# A nanobody interface with a Bacillales histidine phosphatase family protein

A tryptophan near the start of the chain is the most distinctive residue of the site examined on this target, a histidine phosphatase family protein from Bacillales. It lies on a strand, in a surface that also includes a helical tyrosine and several loops.

Target sequence: MDIWLIRHGETDWNVSGRVQGWTDIPLNQTGRTQAQKLASYLEGIPFRQIYASDLSRALNTARAIAEKTGTPISTTRRLREQYFGQAEGLLREEKERRFPNGIPGAETPHDVEQRISQFLTDLVATPVQGRVILATHGGVVRAALRWLGQQNEPIDNTSITCLKYEGGAFRITAINATPHLLTPASLPTVSRMDISQHG

Starting nanobody sequence: QVQLVESGGGLVQAEGSLRLSCLVSGDTFNFFELGWYRQAPGKQREFVARIFFDDVTLYADSVRGRFTISKDNSKKTLYLQMGSLQPEDTAVYYCRLVSGREYWGQGTQVTVSS

Co-folded model of the target and the binder:
């Protein structure tokens, strides 16, 4: 089973550095553009199912993909971002200043890790086979990677992180891929005159 | 570090065939996708074909049915088999690898004469 974790497109609170959690902040214009580029990139790939966080930023990223690929969506609260309680809407620095010892009633990073690891375990126990998408949030993708022993990875908006379940175990096969955001005119190299002499 | 080296370009007559190769060298053969892009003189670079780590392939409409992308993991090599070549296929062909960032080859020239 191949599992493609996708972080939702950009929101205004991503730009401003505000904690979002379960607050239902929508995609901004950049985020909608990112989602459309991702959907066009994925067109033609056979997906069995999209599982999406029910928060609109993730769900609308999933809807863009479903429109292009014809893949059905199932929503779940189990793919929501970390719940930050009273810290939601604060700048990250303000959250750290106001809640140095934890946020009452919020989830911890470990709680998110347990939630996503159980979701992944349940997923591979179902009759659904092939390739699936999880449309989710940066904290959830990082939690899945931590559960599999990989820490401190950047997870960009609309990035693709891939897991493979095989032989009773999960394996990370890609992290933070953004091929749909890279421009075709971005050549990494020598002048055009040098290209004719390479052949 | 990862380096990509294309080869197999050249001059070929219309309706002819070529096989391009892209050797991947460096610390690891680890990728999300491998792909071919091309750029004709005075035009923007365009997508040709890609293959994912799980062997799913995609093609541009202009080459579908004429070109075949493949890889050999043991040789760390990406291939593009080009058949029924047309003058409009004339371009510099670039190999691309995506893993956590992108890498590009230097390109190989394909010239299709009428």
């Amino acid at each position: 089973m191949d599992i493609w974790l996708i972080r939702h497109g950009e929101t205004d609170w991503n730009v401003s550095g505000r904690v979002q959690g379960w607050t239902d902040i929508p995609l901004n214009q950049t985020g909608r553009t990112q989602a459309q580029k991702l959907a066009s990139y994925l067109e033609g790939i056979p997906f069995r199912q999209i599982y999406a966080s029910d928060l609109s930023r993730a769900l609308n990223t999933a809807r863009a993909i479903a429109e292009k690929t014809g893949t059905p969506i199932s929503t779940t609260r189990r793919l929501r971002e970390q719940y930050f309680g009273q810290a939601e809407g604060l700048l990250r620095e303000e959250k750290e200043r106001r809640f140095p010892n934890g946020i009452p009633g919020a989830e911890t990073p470990h709680d998110v890790e347990q939630r996503i690891s159980q979701f992944l375990t349940d997923l591979v126990a179902t009759p659904v086979q092939g390739r699936v998408i999880l449309a989710t949030h940066g904290g959830v993708v990082r939690a899945a990677l931590r559960w599999l022993g990989q820490q401190n990875e950047p997870i960009d908006n609309t990035s693709i992180t891939c897991l493979k379940y095989e032989g009773g175990a999960f394996r990370i096969t890609a992290i933070n891929a953004t091929p749909h955001l890279l421009t075709p005119a971005s050549l990494p190299t020598v002048s055009r005159m040098d290209i004719s002499q390479h052949g | 570090q990862v380096q990509l080296v294309e080869s197999g370009g050249g001059l070929v007559q219309a309706e002819g065939s070529l096989r391009l190769s892209c050797l991947v060298s460096g610390d690891t053969f680890n990728f999300f996708e491998l792909g071919w892009y091309r750029q004709a003189p005075g035009k923007q670079r365009e997508f040709v074909a890609r293959i994912f780590f799980d062997d799913v392939t995609l093609y541009a409409d202009s080459v579908r049915g004429r070109f075949t992308i493949s890889k050999d993991n043991s040789k760390k090599t990406l291939y593009l088999q080009m058949g029924s070549l047309q003058p409009e296929d004339t371009a510099v062909y670039y190999c691309r690898l995506v893993s956590g960032r992108e890498y590009w080859g230097q390109g190989t020239q394909v010239t299709v004469s009428s």

Every structure and every effect on binding described here was computed, by predicting the complex and assessing its interface, and none was measured. Residues are numbered sequentially along each chain, without an antibody numbering scheme.

In the starting model, the binder's CDR1 placed F32 among target W4, Y41, I160, C162, A174, A177 and P179. CDR2 covered target W4, Y41, I45 and their neighbours, while CDR3 met target P179 and L182.

## 1. R50->F

The first variant modelled R50->F, which appeared to impair binding. In the binder's CDR2, R50 had rested against target Y41, but with phenylalanine the complex could not be placed reliably. Although two aromatic rings can stack, the rigid ring apparently could not substitute for the long, flexible, charged arginine.

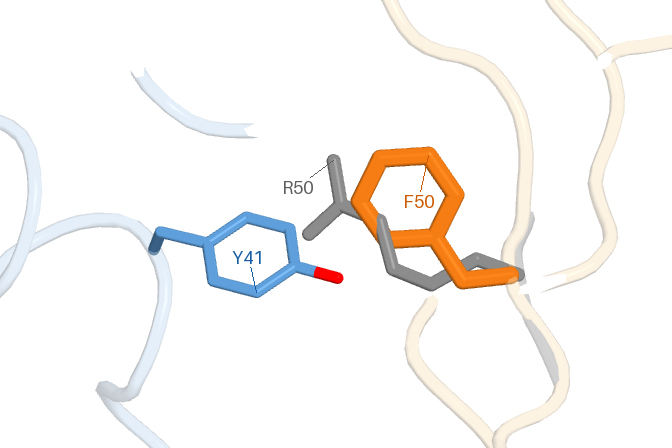
R50->F beside target Y41, with the old side chain in gray, the new one in orange and the target in blue. Each close-up shows one of several predicted models, with close polar atoms joined by dashes; some don't hold up in repeat predictions, and the text doesn't count them.

## 2. D54->W + V98->L

When D54->W + V98->L was introduced into the starting design, predicted binding declined. Binder D54 in CDR2 had formed a salt bridge with target R131, despite the like charge of target D2 nearby, and binder V98 in CDR3 had touched target P179. No dependable arrangement emerged, so either the lost charge or the added bulk could have been responsible.

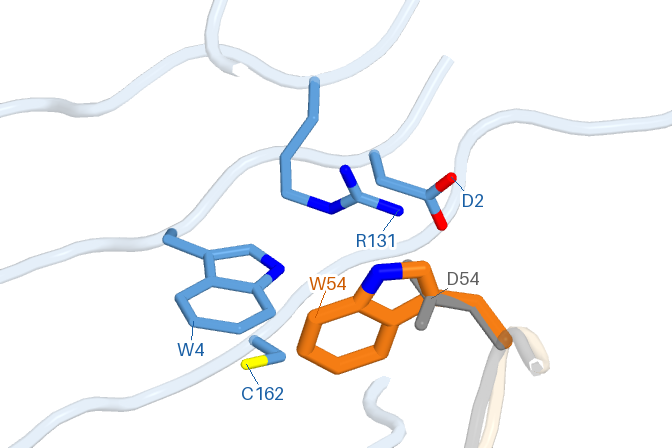
D54->W laid onto the earlier pose, with target D2, W4, R131 and C162.

## 3. F31->L + R50->E

F31->L + R50->E in the binding loops was predicted to disfavor binding. Binder F31 in CDR1 had only grazed target T173, whereas binder R50 had lain against target Y41. The variant's position was uncertain. The charge reversal was a plausible cause, given the earlier result at position 50, but its effect was not isolated.

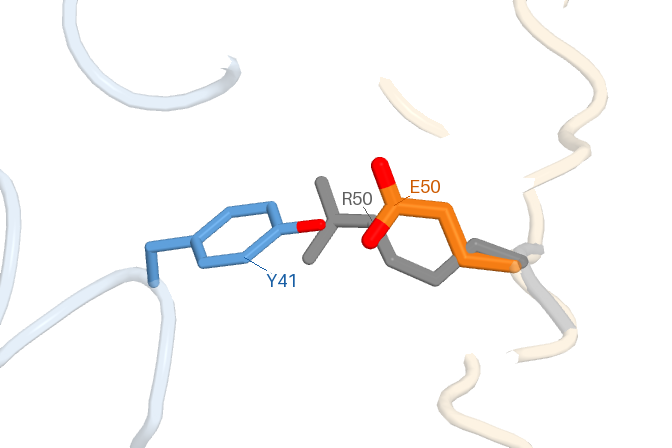
R50->E superimposed on the earlier pose, beside target Y41.

## 4. R50->D + D54->K

This model combined R50->D + D54->K, and binding appeared to weaken. The replacements reversed the charges of the binder residues that had met target Y41 and R131, and left no trustworthy geometry. Lysine might have complemented target D2, but it would also have faced the positive R131 in place of a salt bridge.

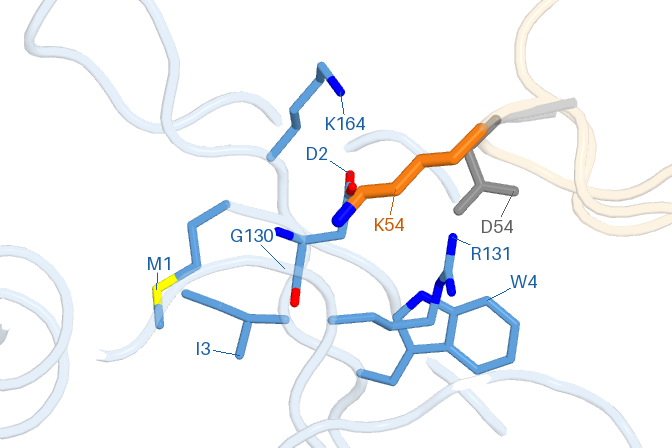
D54->K laid onto the earlier pose, among target residues including D2, W4, R131 and K164.

## 5. E33->Q + E102->A

With E33->Q + E102->A in the starting design, computed binding fell. Binder E33 in CDR1 had hydrogen-bonded to target Y41, and binder E102 in CDR3 had leaned on target L182. New contacts could not be assigned securely. Glutamine is generally a weaker hydrogen-bond acceptor than glutamate, and alanine has little reach, so both may have contributed.

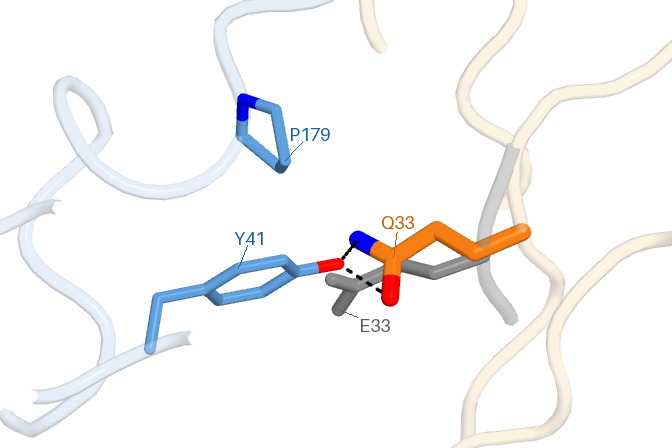
E33->Q with target Y41 and P179.

## 6. L58->N + E102->D

L58->N + E102->D, in CDR2 and CDR3, worked against predicted binding. Binder L58 had covered the target loop residues G44 and I45, while binder E102 had reached target L182. The variant had no well-defined placement. A polar amide and a shorter acid probably offered less to these nonpolar partners, and the starting sequence remained the best design so far.

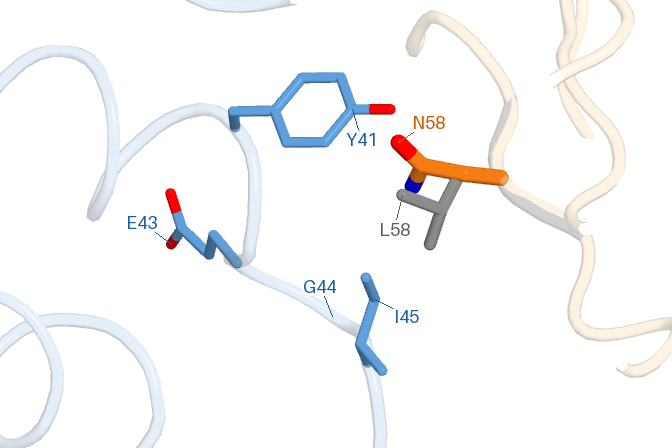
L58->N overlaid on the earlier pose, with target Y41, E43, G44 and I45.

## 7. F53->V

The replacement modelled here was F53->V, and it appeared to enhance binding greatly. Binder F53 in CDR2 had contacted the target strand residues W4, C162 and T173. Valine kept C162 and T173 but gave up W4, while the adjacent binder D54 settled against target D2 and W4 and gained a hydrogen bond to W4.

The smaller side chain seemingly made room for aspartate to reach the tryptophan, whose ring NH is a hydrogen-bond donor. Packing was lost between binder E33 and target Y41, and between binder framework residue R45 and target P184. V53 was carried forward.

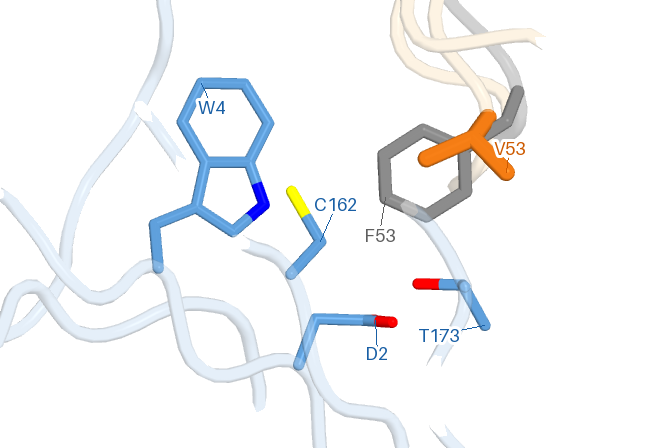
F53->V with target D2, W4, C162 and T173.

## 8. D54->E

When D54->E entered the best design so far, predicted binding declined sharply. Glutamate stayed against the like-charged target D2 but lost the salt bridge to target R131 and all contact with target W4. Binder V53 and V56 also left target T173 and I45, respectively, and gains at binder E33 and R96 did not compensate. Since the charge was unchanged, side-chain length appeared to matter.

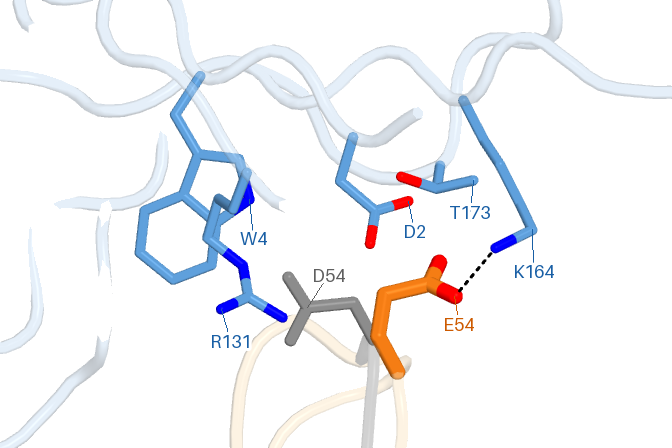
D54->E with target D2, W4, R131, K164 and T173.

## 9. E33->I + F52->W

E33->I + F52->W strongly disfavored binding in the prediction. Binder E33 had hydrogen-bonded to target Y41, and binder F52 in CDR2 had nestled among target W4, Y41 and I45. Isoleucine cannot make that bond, and tryptophan needs more room, but without a reliable complex neither explanation could be singled out.

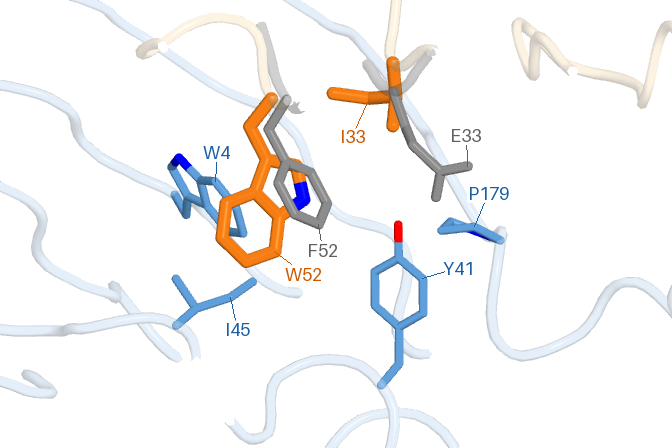
E33->I + F52->W laid onto the earlier pose, with target W4, Y41, I45 and P179.

## 10. V53->L

Modelled alone, V53->L appeared to impair binding severely. Leucine retained target T173 but lost target C162, the binder shifted, and its D54 no longer touched or hydrogen-bonded to target W4. Both leucine and phenylalanine thus lacked the neighbouring bond seen with valine, which suggested that a compact residue at binder position 53 allowed it to form.

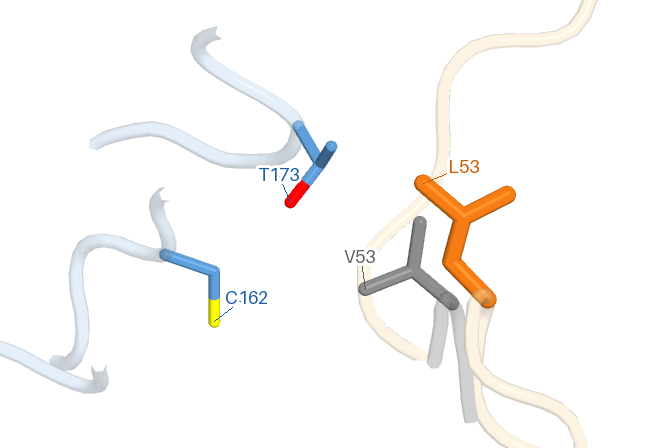
V53->L with target C162 and T173.

## 11. S99->T + G100->S

On introduction of S99->T + G100->S into CDR3, predicted binding improved. Binder T99, like the serine before it, only brushed target N176 and A177. Binder G100 had skimmed target I175 and N176, whereas serine made fuller contact with N176. A small side chain may have added surface or restrained the loop, although the replacements were not separated. Both were retained alongside V53.

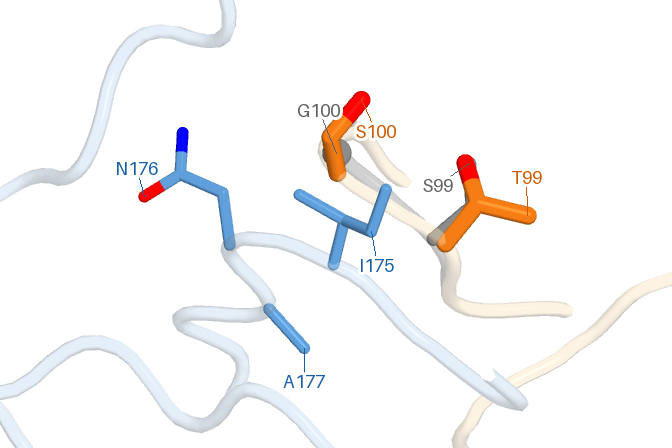
S99->T + G100->S with target I175, N176 and A177.

## 12. L58->V + V98->A

L58->V + V98->A within the binding surface favored predicted binding. Binder V58 kept target I45 while releasing G44, and binder A98 preserved the contact with target P179. The binder moved, and its T99 gained a backbone-to-backbone hydrogen bond with target T178. Trimming the side chains while keeping them nonpolar may have let the main chains approach. The pair was carried forward together.

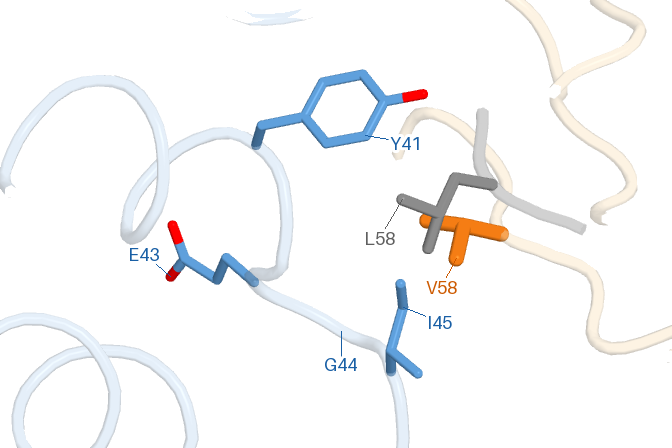
L58->V with target Y41, E43, G44 and I45.

## 13. F32->W + R50->H

This variant carried F32->W + R50->H, and its modelled binding was much poorer. Binder F32 had occupied the broad hydrophobic patch around target I160, C162 and A174, with binder R50 against target Y41. No convincing complex was obtained. The larger ring may have overfilled the patch, but every earlier variant lacking R50 had also fared worse.

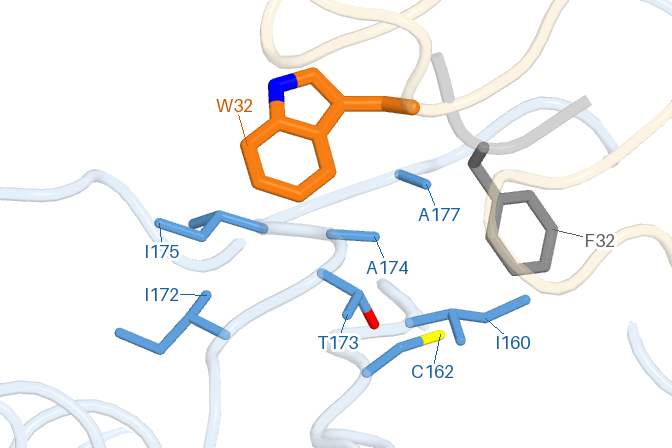
F32->W among target residues including I160, C162, A174 and A177.

## 14. F52->W + A98->M

When F52->W + A98->M was added to the best design so far, computed binding dropped steeply. Binder W52 kept target W4, Y41 and I45 and added a hydrogen bond to Y41, while binder M98 reached target L182 as well as P179. However, the binder shifted, separating its V58 from target I45 and breaking the hydrogen bonds from its R96 and T99 to the target backbone at P179 and T178. The local gains seemed to come at the expense of the wider fit.

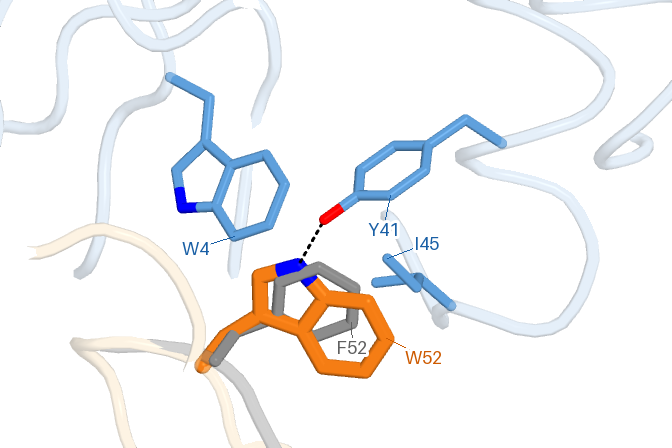
F52->W with target W4, Y41 and I45.

## 15. E33->M + E102->R

E33->M + E102->R was predicted to disfavor binding heavily. Methionine removed the binder carboxylate that had bonded to target Y41, and arginine reversed the charge beside target L182. The resulting geometry was unresolved. All the replacements of binder E33 accompanied poorer outcomes, consistent with a useful hydrogen bond, though none was made alone.

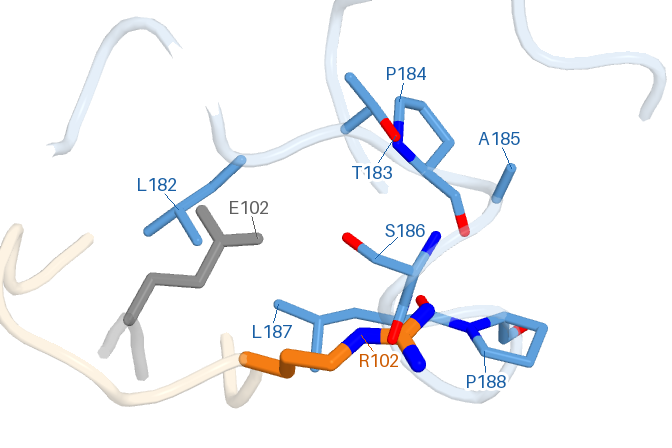
E102->R superimposed on the earlier pose, beside target residues L182 to P188.

## 16. F52->W

Here F52->W was modelled by itself, and it appeared to weaken binding greatly. Tryptophan again kept the phenylalanine's partners and hydrogen-bonded to target Y41. The binder was again displaced, its R50 losing target Y41, its V58 losing target I45 and its R96 losing the bond to target P179. The larger ring was therefore sufficient for a large predicted loss without M98, probably because it disturbed the surrounding contacts.

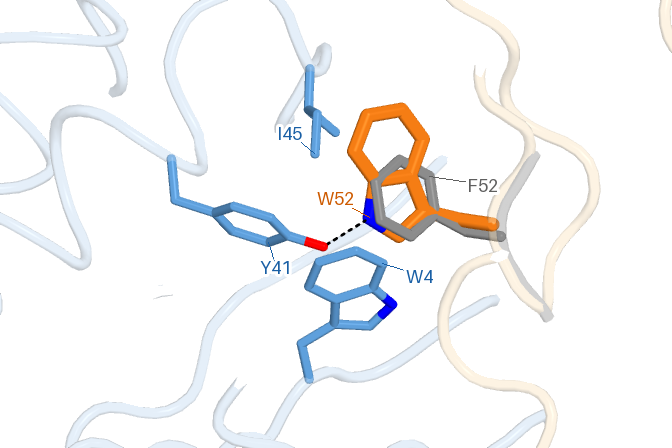
The single replacement F52->W beside target W4, Y41 and I45.

## 17. V56->G + V58->T

Once V56->G + V58->T was introduced into CDR2, predicted binding fell substantially. Binder V56 had lain against target I45, P46 and R131, and binder V58 against I45. The variant could not be positioned with confidence. Removing one side chain and making the other more polar plausibly stripped the hydrophobic cover from this target loop.

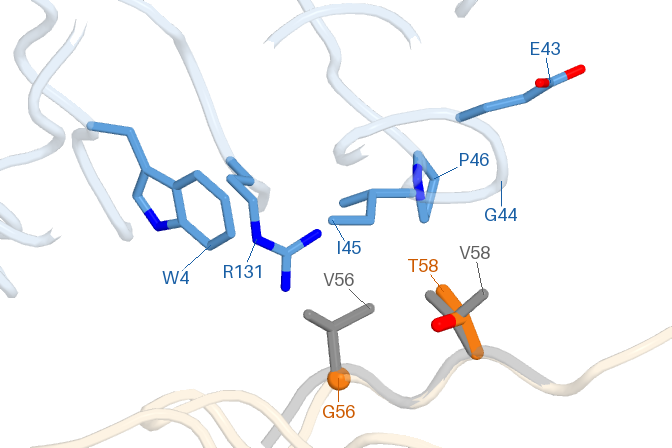
V56->G + V58->T laid onto the earlier pose, with target residues including G44, I45, P46 and R131.

## 18. S100->N

S100->N in CDR3 had an essentially neutral influence on predicted binding. By this stage binder S100 made only glancing contact with target N176, A177, T178 and L182, and asparagine did the same despite a shift in pose. This peripheral position apparently accommodated either polar residue, and serine was kept.

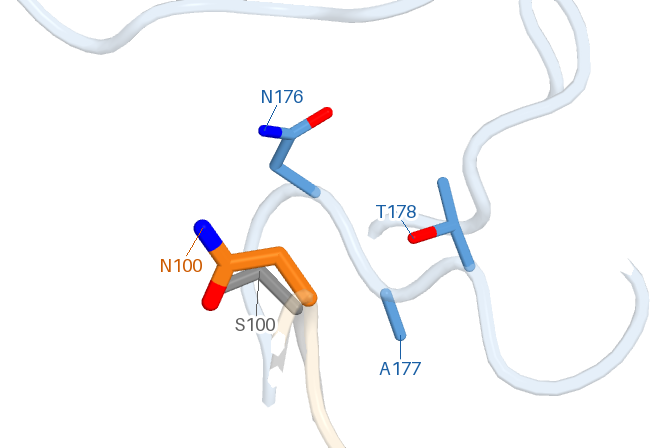
S100->N with target N176, A177 and T178.

## The resulting design and the preferences of the site

The best design overall was variant 12, carrying F53->V + L58->V + V98->A + S99->T + G100->S. Its interface was modelled with confidence, and its predicted binding was far better than that of the starting nanobody.

Final sequence: QVQLVESGGGLVQAEGSLRLSCLVSGDTFNFFELGWYRQAPGKQREFVARIFVDDVTVYADSVRGRFTISKDNSKKTLYLQMGSLQPEDTAVYYCRLATSREYWGQGTQVTVSS

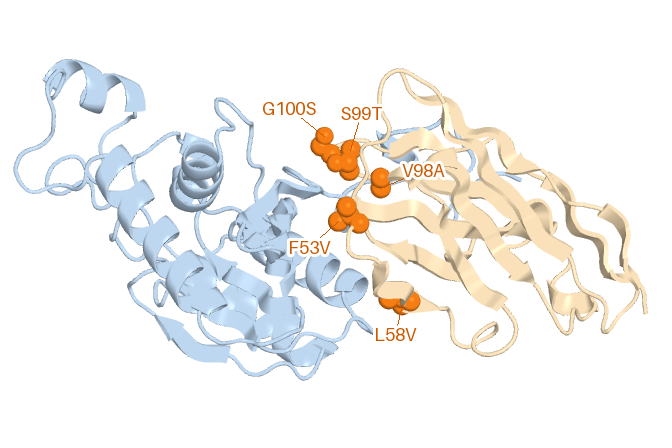
The whole final complex, with the target in pale blue, the binder in pale orange and the side chains that differ from the start as orange spheres.

The predictions favored a binder with phenylalanines at positions 32 and 52 against the hydrophobic surface around target W4 and Y41. Beside them, single replacements supported a compact valine at 53 and a short aspartate at 54, which bonded to both target W4 and R131. Binder R50 and E33 were best retained against target Y41, although the evidence for E33 came only from paired replacements.

Paired replacements likewise favored small nonpolar side chains at binder positions 56 and 58, over target I45, and at 98, against target P179. In the preferred arrangement, binder R96 and T99 hydrogen-bonded to the target backbone, binder E102 lay against target L182, and position 100 accepted serine or asparagine. The predictions argued against enlarging binder positions 52, 53 or 54 and, less directly, against tryptophan at 32, polar residues at 58 and charge reversals at 50, 54 or 102. Overall, they favored side chains small enough to leave their neighbours' hydrogen bonds intact.